# A minibinder against a bacterial restriction endonuclease subunit S

The target is restriction endonuclease subunit S, from bacteria.

Target sequence: MSEIAYLEMGISPKGDSVSSDPKSGIEFHQGKSLFGDMYLNHSSQYTSTPIKIAPSGSIVMSVRAPVGDVNIVDRNIAIGRGLCALWGKERLDTKFLYYWLNASSYEIKARSFGSTFDAINTTEIRTLRVPVPPLQIQREIVRILDNFTELTAELTVELAARQKQYQYYRDKLLTFKEKKT

Starting binder sequence: SHSEEEVKRIIEEIIAESIEALVEVLFEHDMTDEEKVAALMILFNKFRAYGDIAYEVLERIVEEYGDERLKEIFLKVFRKMGFERYLRRRRRR

Structure prediction before any mutation:
């Protein structure tokens, strides 16, 4: 990991530098509470004295219970003790790294087992094994995965809507039969 | 509008096309078996949400390719991902 990616371990700013006013500083995340399906949701907390920054386009990973969940950030944010930030060097596409960490989350969680705090440290993160095919191949894999996710997201929503529609009409027909017959 | 069976068929097609696209990429380039297994694990992780739909497509593709090296790579992926029930079904044959 360390030869192919940058790693920044989060450091929580002082509590008195944190407020709910977006004009007071940079968006702050202590841990994973606002992880979305793939992208980090917006926090209502801001710090005027950020210590560690996850740059836009990087991955944030939970390093405290539960460890190993990952999200992509699409803006610069400050990260606290519950997170680290990861992004690829020249040979590693960061979105390819995201997909790999997401798929391998079981192995990451297993490394944290046996700890009193269920946490993962810098050394354990740096020793994670990451496949590094040629960069062009990484980008082709990312393209395939992005396309799959996009196409199936619409169909998953359509499937749920159809199940509701079917149930509505079935119930309507049963009610009509009972009243008119 | 589309029936539930039509939507299921479309999902199966997207899964099959995605696998075929990835296999083409993996075997047109000089990649290690470990790298191929890793790439397939990433894609198969996305299929978990579709359960048996995905597993039936995977079994069909393995049978249709007929390539023993590809079959071995898919079986390695199944073992790493804990798809043991499908491995047991295949071993009975």
């Amino acid at each position: 990991m360390s030869e192919i990616a940058y790693l920044e371990m989060g450091i929580s700013p002082k509590g008195d530098s944190v407020s709910s006013d977006p004009k007071s500083g940079i968006e702050f995340h202590q841990g994973k509470s606002l992880f979305g399906d793939m992208y980090l949701n917006h926090s209502s907390q801001y710090t005027s004295t950020p210590i560690k920054i996850a740059p836009s386009g990087s991955i944030v990973m939970s390093v405290r219970a539960p460890v190993g969940d990952v999200n992509i950030v699409d803006r610069n944010i400050a990260i606290g003790r519950g997170l680290c930030a990861l992004w690829g060097k020249e040979r590693l596409d960061t979105k390819f790294l995201y997909y790999w960490l997401n798929a391998s989350s079981y192995e990451i969680k297993a490394r944290s087992f046996g700890s009193t705090f269920d946490a993962i440290n810098t050394t354990e993160i740096r020793t994670l094994r990451v496949p590094v095919p040629p960069l062009q191949i990484q980008r082709e894999i990312v393209r395939i995965l992005d396309n799959f996710t996009e196409l199936t997201a619409e169909l998953t929503v359509e499937l749920a809507a159809r199940q509701k529609q079917y149930q509505y009409y079935r119930d309507k027909l049963l009610t009509f039969k009972e009243k008119k017959t | 509008s589309h029936s539930e069976e039509e939507v299921k068929r479309i999902i199966e097609e997207i899964i099959a096309e995605s696998i075929e696209a990835l296999v083409e990429v993996l075997f047109e380039h000089d990649m290690t078996d470990e790298e191929k297994v890793a790439a397939l694990m990433i894609l198969f992780n996305k299929f978990r949400a579709y359960g048996d739909i995905a597993y039936e497509v995977l079994e069909r593709i393995v049978e249709e390719y007929g390539d023993e090296r590809l079959k071995e790579i898919f079986l390695k992926v199944f073992r790493k991902m804990g798809f043991e029930r499908y491995l047991r079904r295949r071993r009975r044959r």

All structures and outcomes here come from computed predictions of the interface, and none has been measured.

## The contact face of helices 1 and 2

The first variant carries V25W, in the binder's helix 1, and the modelled interaction gets much weaker. Val25 rests against the target's Ile137 and Glu140. Tryptophan keeps both partners, reaches Gln136 and donates a hydrogen bond to Glu140. Elsewhere, however, binder Ala21 loses target Ile144, and binder Met31 loses target Pro133. The bulky indole probably props apart surfaces that a small valine allows to meet. The starting design remains the parent, the best design so far on which each swap is made.

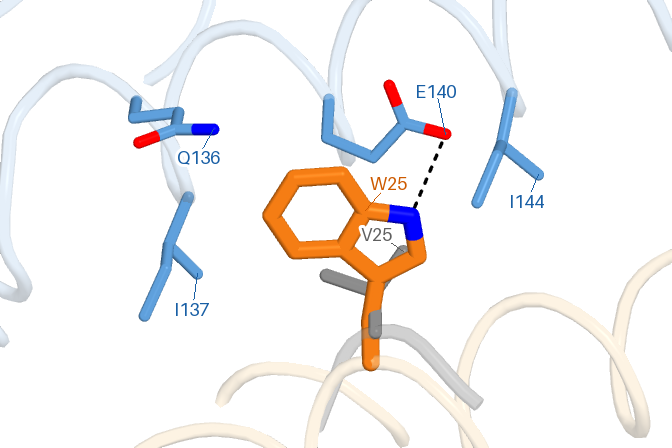
V25W beside target Gln136, Ile137, Glu140 and Ile144, with the old side chain in gray, the new one in orange and target residues in blue. Only one of the repeated predictions is pictured each time, with dashes for its possible hydrogen bonds; the discussion ignores those that don't recur across predictions.

In helix 2, F47Y comes out behind the parent in the prediction. Either ring lies against the target's Phe148, but with tyrosine the binder loses the hydrogen bond from its Tyr50 to target Thr152, the one from its His2 backbone to target Arg162, and the Met31 contact with Pro133. The added hydroxyl may be hard to accommodate in this largely nonpolar patch, so that the neighbours have to adjust.

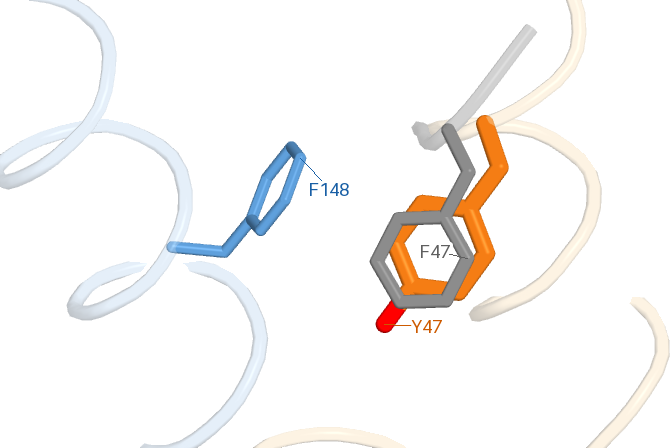
F47Y next to the target's Phe148.

E4K, near the start of helix 1, is predicted to be tolerated, with no real gain. Glu4 only grazes the target's Leu159 and Gln163, and lysine finds no lasting partner. Even a charge reversal seems to matter little this far out. Binder Met31 again lets go of target Pro133, which suggests that this loss alone need not be costly.

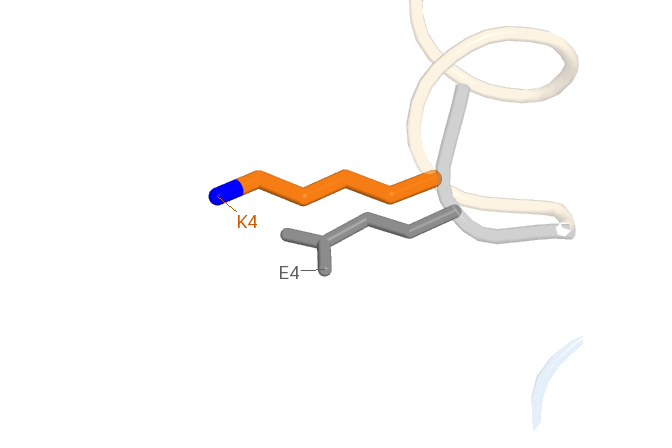
E4K, with the old binder laid onto the new pose and no target residue near enough to draw.

## Around the target's Leu145

The predicted effect of L43I, in helix 2, is negative. Both isomers touch the target's Leu145, and the contacts offer no explanation for the difference. One possibility is that isoleucine, which branches next to the backbone, sits less comfortably in this helix.

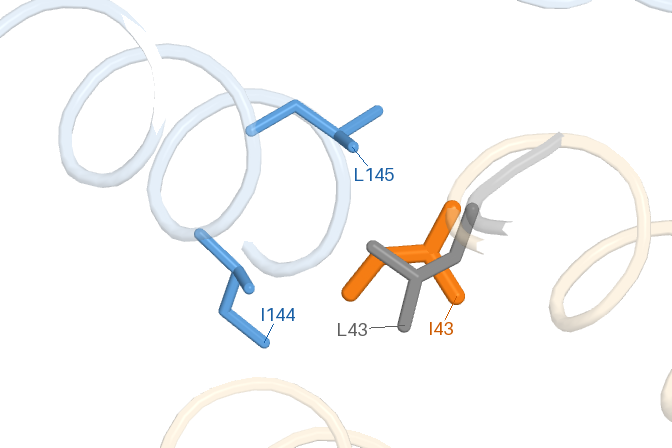
L43I with target Ile144 and Leu145.

With L22F in helix 1, the variant comes out level with the parent in the prediction. Leu22 lies against the target's Ile141 and Ile144, and phenylalanine extends that patch to Leu145. There appears to be room for a larger hydrophobic group, but the extra reach brings no computed benefit, and leucine stays.

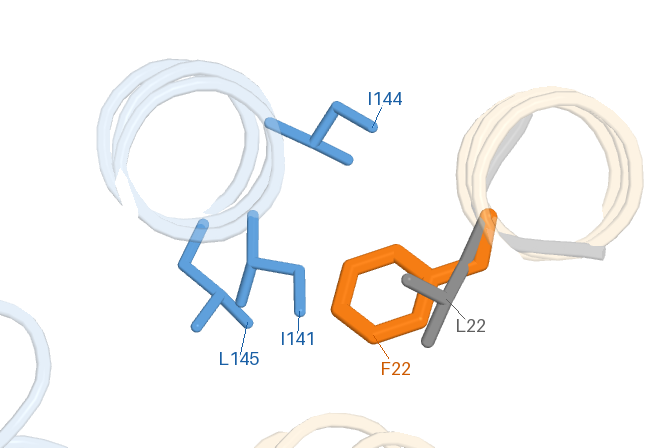
L22F among target Ile141, Ile144 and Leu145.

I42D, in helix 2, is predicted to be severely damaging. Ile42 nestles among the target's Phe96, Tyr99, Trp100, Ala103 and Leu145. With aspartate, the binder cannot be placed reliably on the target, so no new contacts can be described. The likely cause is the cost of burying a charge: a carboxylate would give up its water to enter an aromatic and aliphatic pocket that offers little in return.

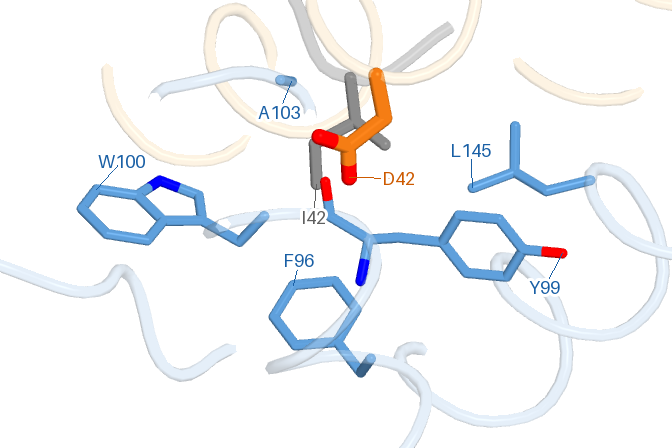
I42D with target Phe96, Tyr99, Trp100, Ala103 and Leu145.

## The connecting loop, helix 1 and helix 4

M31E, in the loop between the binder's first two helices, weakens the modelled interaction. Methionine touches the target's Pro133 and Ile137, whereas glutamate keeps only Ile137. A salt bridge appears between binder Glu34 and target Arg129 but does not make up the difference. Since the Pro133 contact can lapse harmlessly, the more plausible problem is a charge placed against nonpolar Ile137.

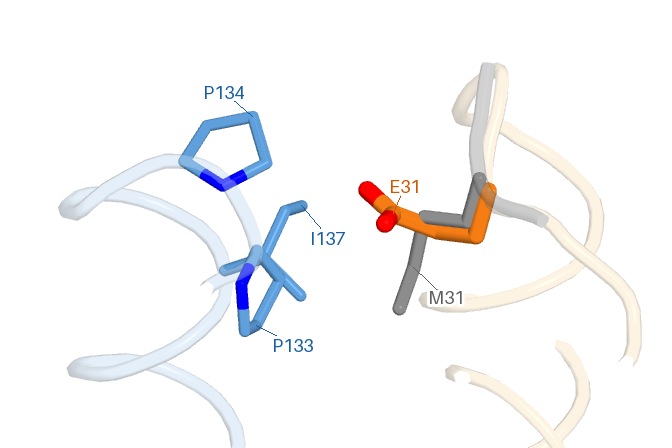
M31E near target Pro133, Pro134 and Ile137.

The helix 1 swap S18V also falls behind in the prediction. Serine just brushes the target's Ile144 and Phe148, while valine makes firm contact with Phe148. At the same time, binder Ile14, Ala21 and Met31 part from target Leu151, Ile144 and Pro133, respectively. The branched side chain may act as a wedge where the helices approach closely, gaining its contact at its neighbours' expense.

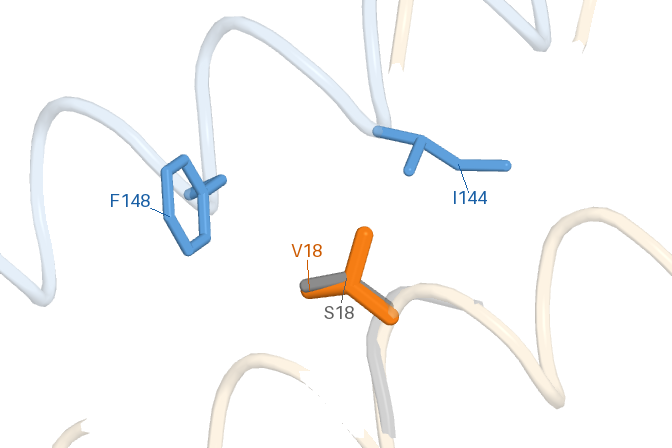
S18V facing target Ile144 and Phe148.

L75R, in helix 4, leaves the modelled interaction essentially unchanged. Neither leucine nor arginine holds a stable contact with the target. Binder Val25 loses target Ile137 and binder Met31 loses Pro133, without evident cost. The parent is still the starting design.

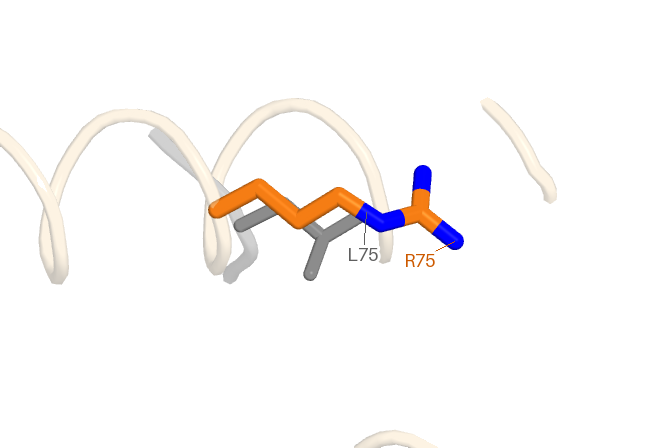
L75R, with no target residue close enough to be shown.

## Beside the target's Phe148 and Pro133

I15M, in helix 1, makes the modelled interaction stronger. Methionine meets the target's Phe148 just as isoleucine does, and the changes in contacts lie elsewhere. Binder Lys46 settles against target Leu145 and gives up its hydrogen bond to Thr149, while binder Met31 leaves Pro133. A flexible, unbranched side chain may let the two binder helices seat better around Phe148, although the contacts do not establish this. The variant becomes the parent.

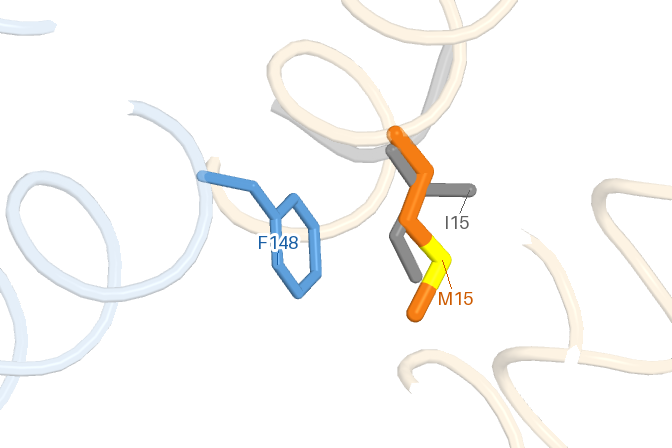
I15M beside target Phe148, with the old binder laid onto the new pose.

Added to that parent, E35H in helix 2 is predicted to be advantageous. Glu35 touches only Pro133 in a target loop, and histidine covers both Val132 and Pro133. A mostly neutral ring probably suits these nonpolar residues better than a carboxylate does. The parent now carries both I15M and E35H.

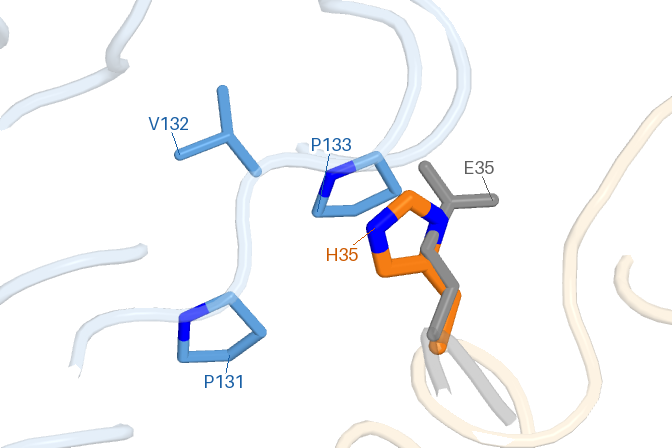
E35H against target Pro131, Val132 and Pro133.

## Helix 5 and the first half of helix 1

The predicted effect of R88K, in helix 5, is neutral. Neither side chain engages the target in a lasting way, and the positive charge is conserved, so the interface presumably has little to respond to. Arginine is retained.

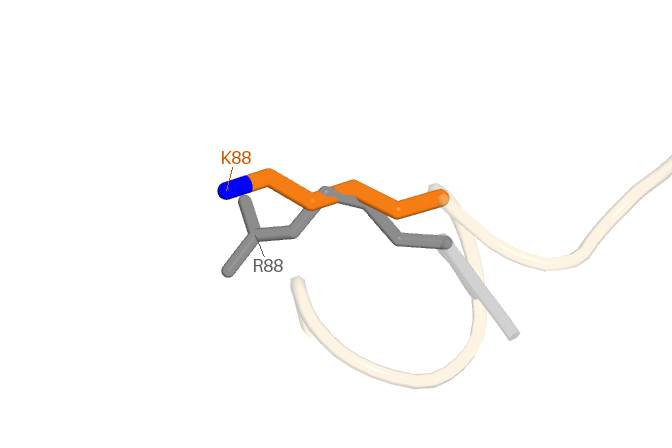
R88K, with no target residue within drawing range.

The modelled interaction gets weaker with I14W, in helix 1. In the current parent, Ile14 fits against the target's Phe148, Leu151 and Thr152. Tryptophan keeps the first two but loses Thr152, the binder shifts on the target, and its His35 comes away from Val132. The indole seems too large for the site, and making room for it appears to disturb even a distant part of the interface.

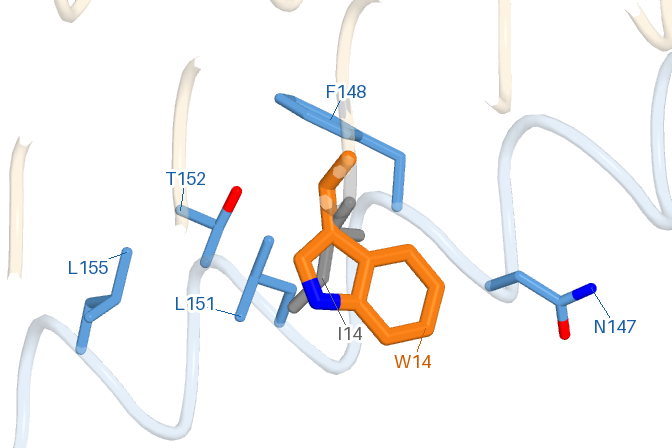
I14W with target Asn147, Phe148, Leu151, Thr152 and Leu155.

H2L, at the tip of helix 1, comes out neither ahead nor behind in the prediction. His2 has no persistent target contact in this parent, while Leu2 forms a backbone hydrogen bond to the target's Arg162. Such a bond needs no particular side chain, and at a helix end that may fray it is probably worth little. The swap is not kept.

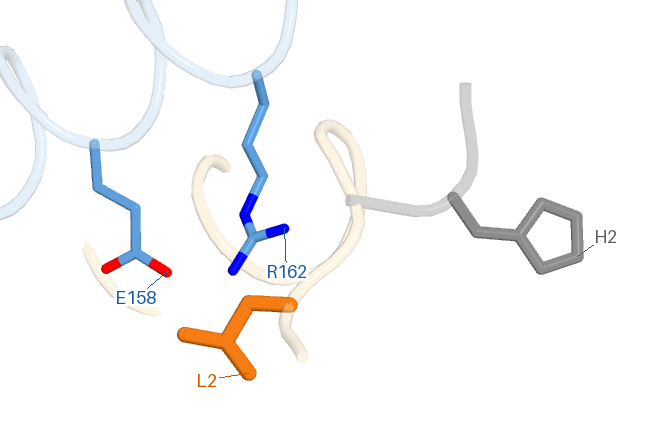
H2L near target Glu158 and Arg162, with the old binder laid onto the new pose.

## Near the target's Glu140 and Ala103

H29R, in the binder's connecting loop, is predicted to be tolerated but no better than the parent. Arginine preserves histidine's contact with target Ile137 and adds a salt bridge to Glu140, and the binder's His2 backbone regains its bond to target Arg162. Water competes well for exposed polar groups, which may be why these additions bring no net gain. Histidine stays.

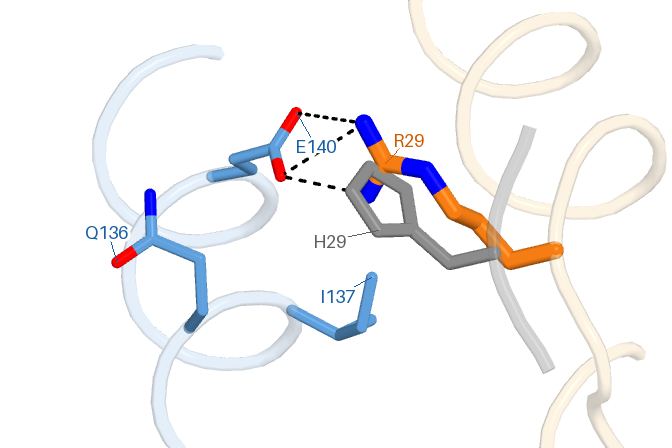
H29R alongside target Gln136, Ile137 and Glu140.

N45Y, in helix 2, has a negative predicted effect. Asn45 sits against the target's Ala103, and tyrosine reaches Asn102 as well. Next door, however, binder Lys46 loses the contact with target Leu145 that appeared with I15M. The large ring may trade packing near the centre for a less useful contact at the rim.

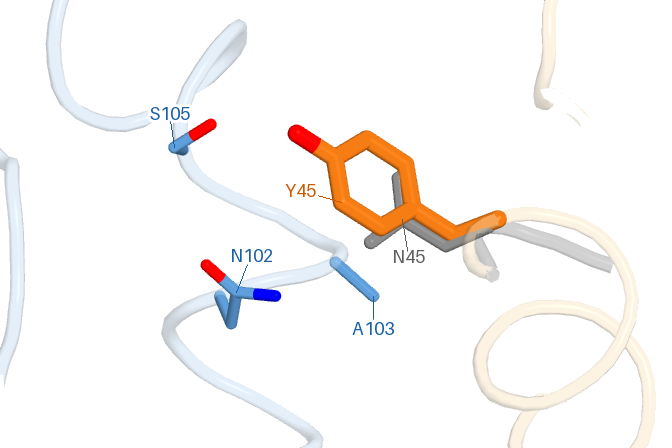
N45Y with target Asn102, Ala103 and Ser105.

## The interface as a whole

The best design overall carries I15M and E35H. It comes out ahead of the starting design in the prediction, and its interface is modelled with confidence.

Final binder sequence: SHSEEEVKRIIEEIMAESIEALVEVLFEHDMTDEHKVAALMILFNKFRAYGDIAYEVLERIVEEYGDERLKEIFLKVFRKMGFERYLRRRRRR

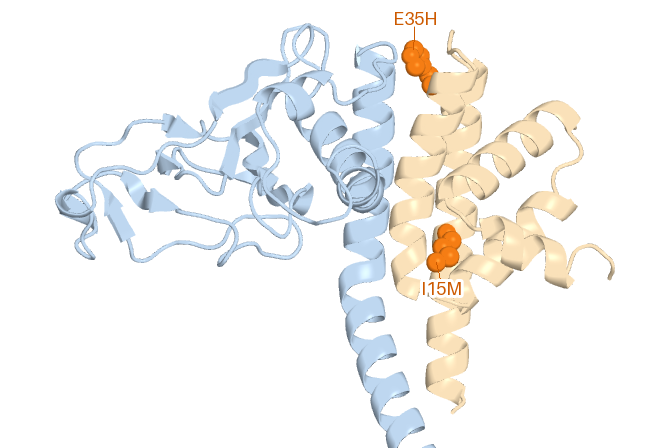
The final complex, with the target in pale blue, the binder in pale orange and the side chains introduced by I15M and E35H as orange spheres.

The predictions favor a binder that lays two mostly hydrophobic helical faces along the target helix running from Ile137 to Leu159. The target's Phe148 is a hub, surrounded by binder Ile14, Met15, Lys46, Phe47 and Tyr50, with Tyr50 also hydrogen bonding to target Thr152 and Thr156. Here methionine is preferred to isoleucine at binder position 15, isoleucine to tryptophan at 14, and phenylalanine to tyrosine at 47. A second anchor calls for a nonpolar side chain at binder position 42, among target Phe96, Tyr99, Trp100 and Leu145, with leucine beside it at 43. Against the target's Val132 and Pro133, histidine is favored over glutamate at binder position 35, while position 22 accepts leucine or phenylalanine against target Ile144.

The predictions disfavor acidic side chains on the nonpolar patches met by binder positions 31 and, above all, 42. They also disfavor the added bulk tried at 14, 18, 25 and 45, where contacts are lost elsewhere even when the new side chain gains some. Swaps at the periphery or away from the target, at binder positions 2, 4, 29, 75 and 88, make little computed difference, even when they add a hydrogen bond or a salt bridge.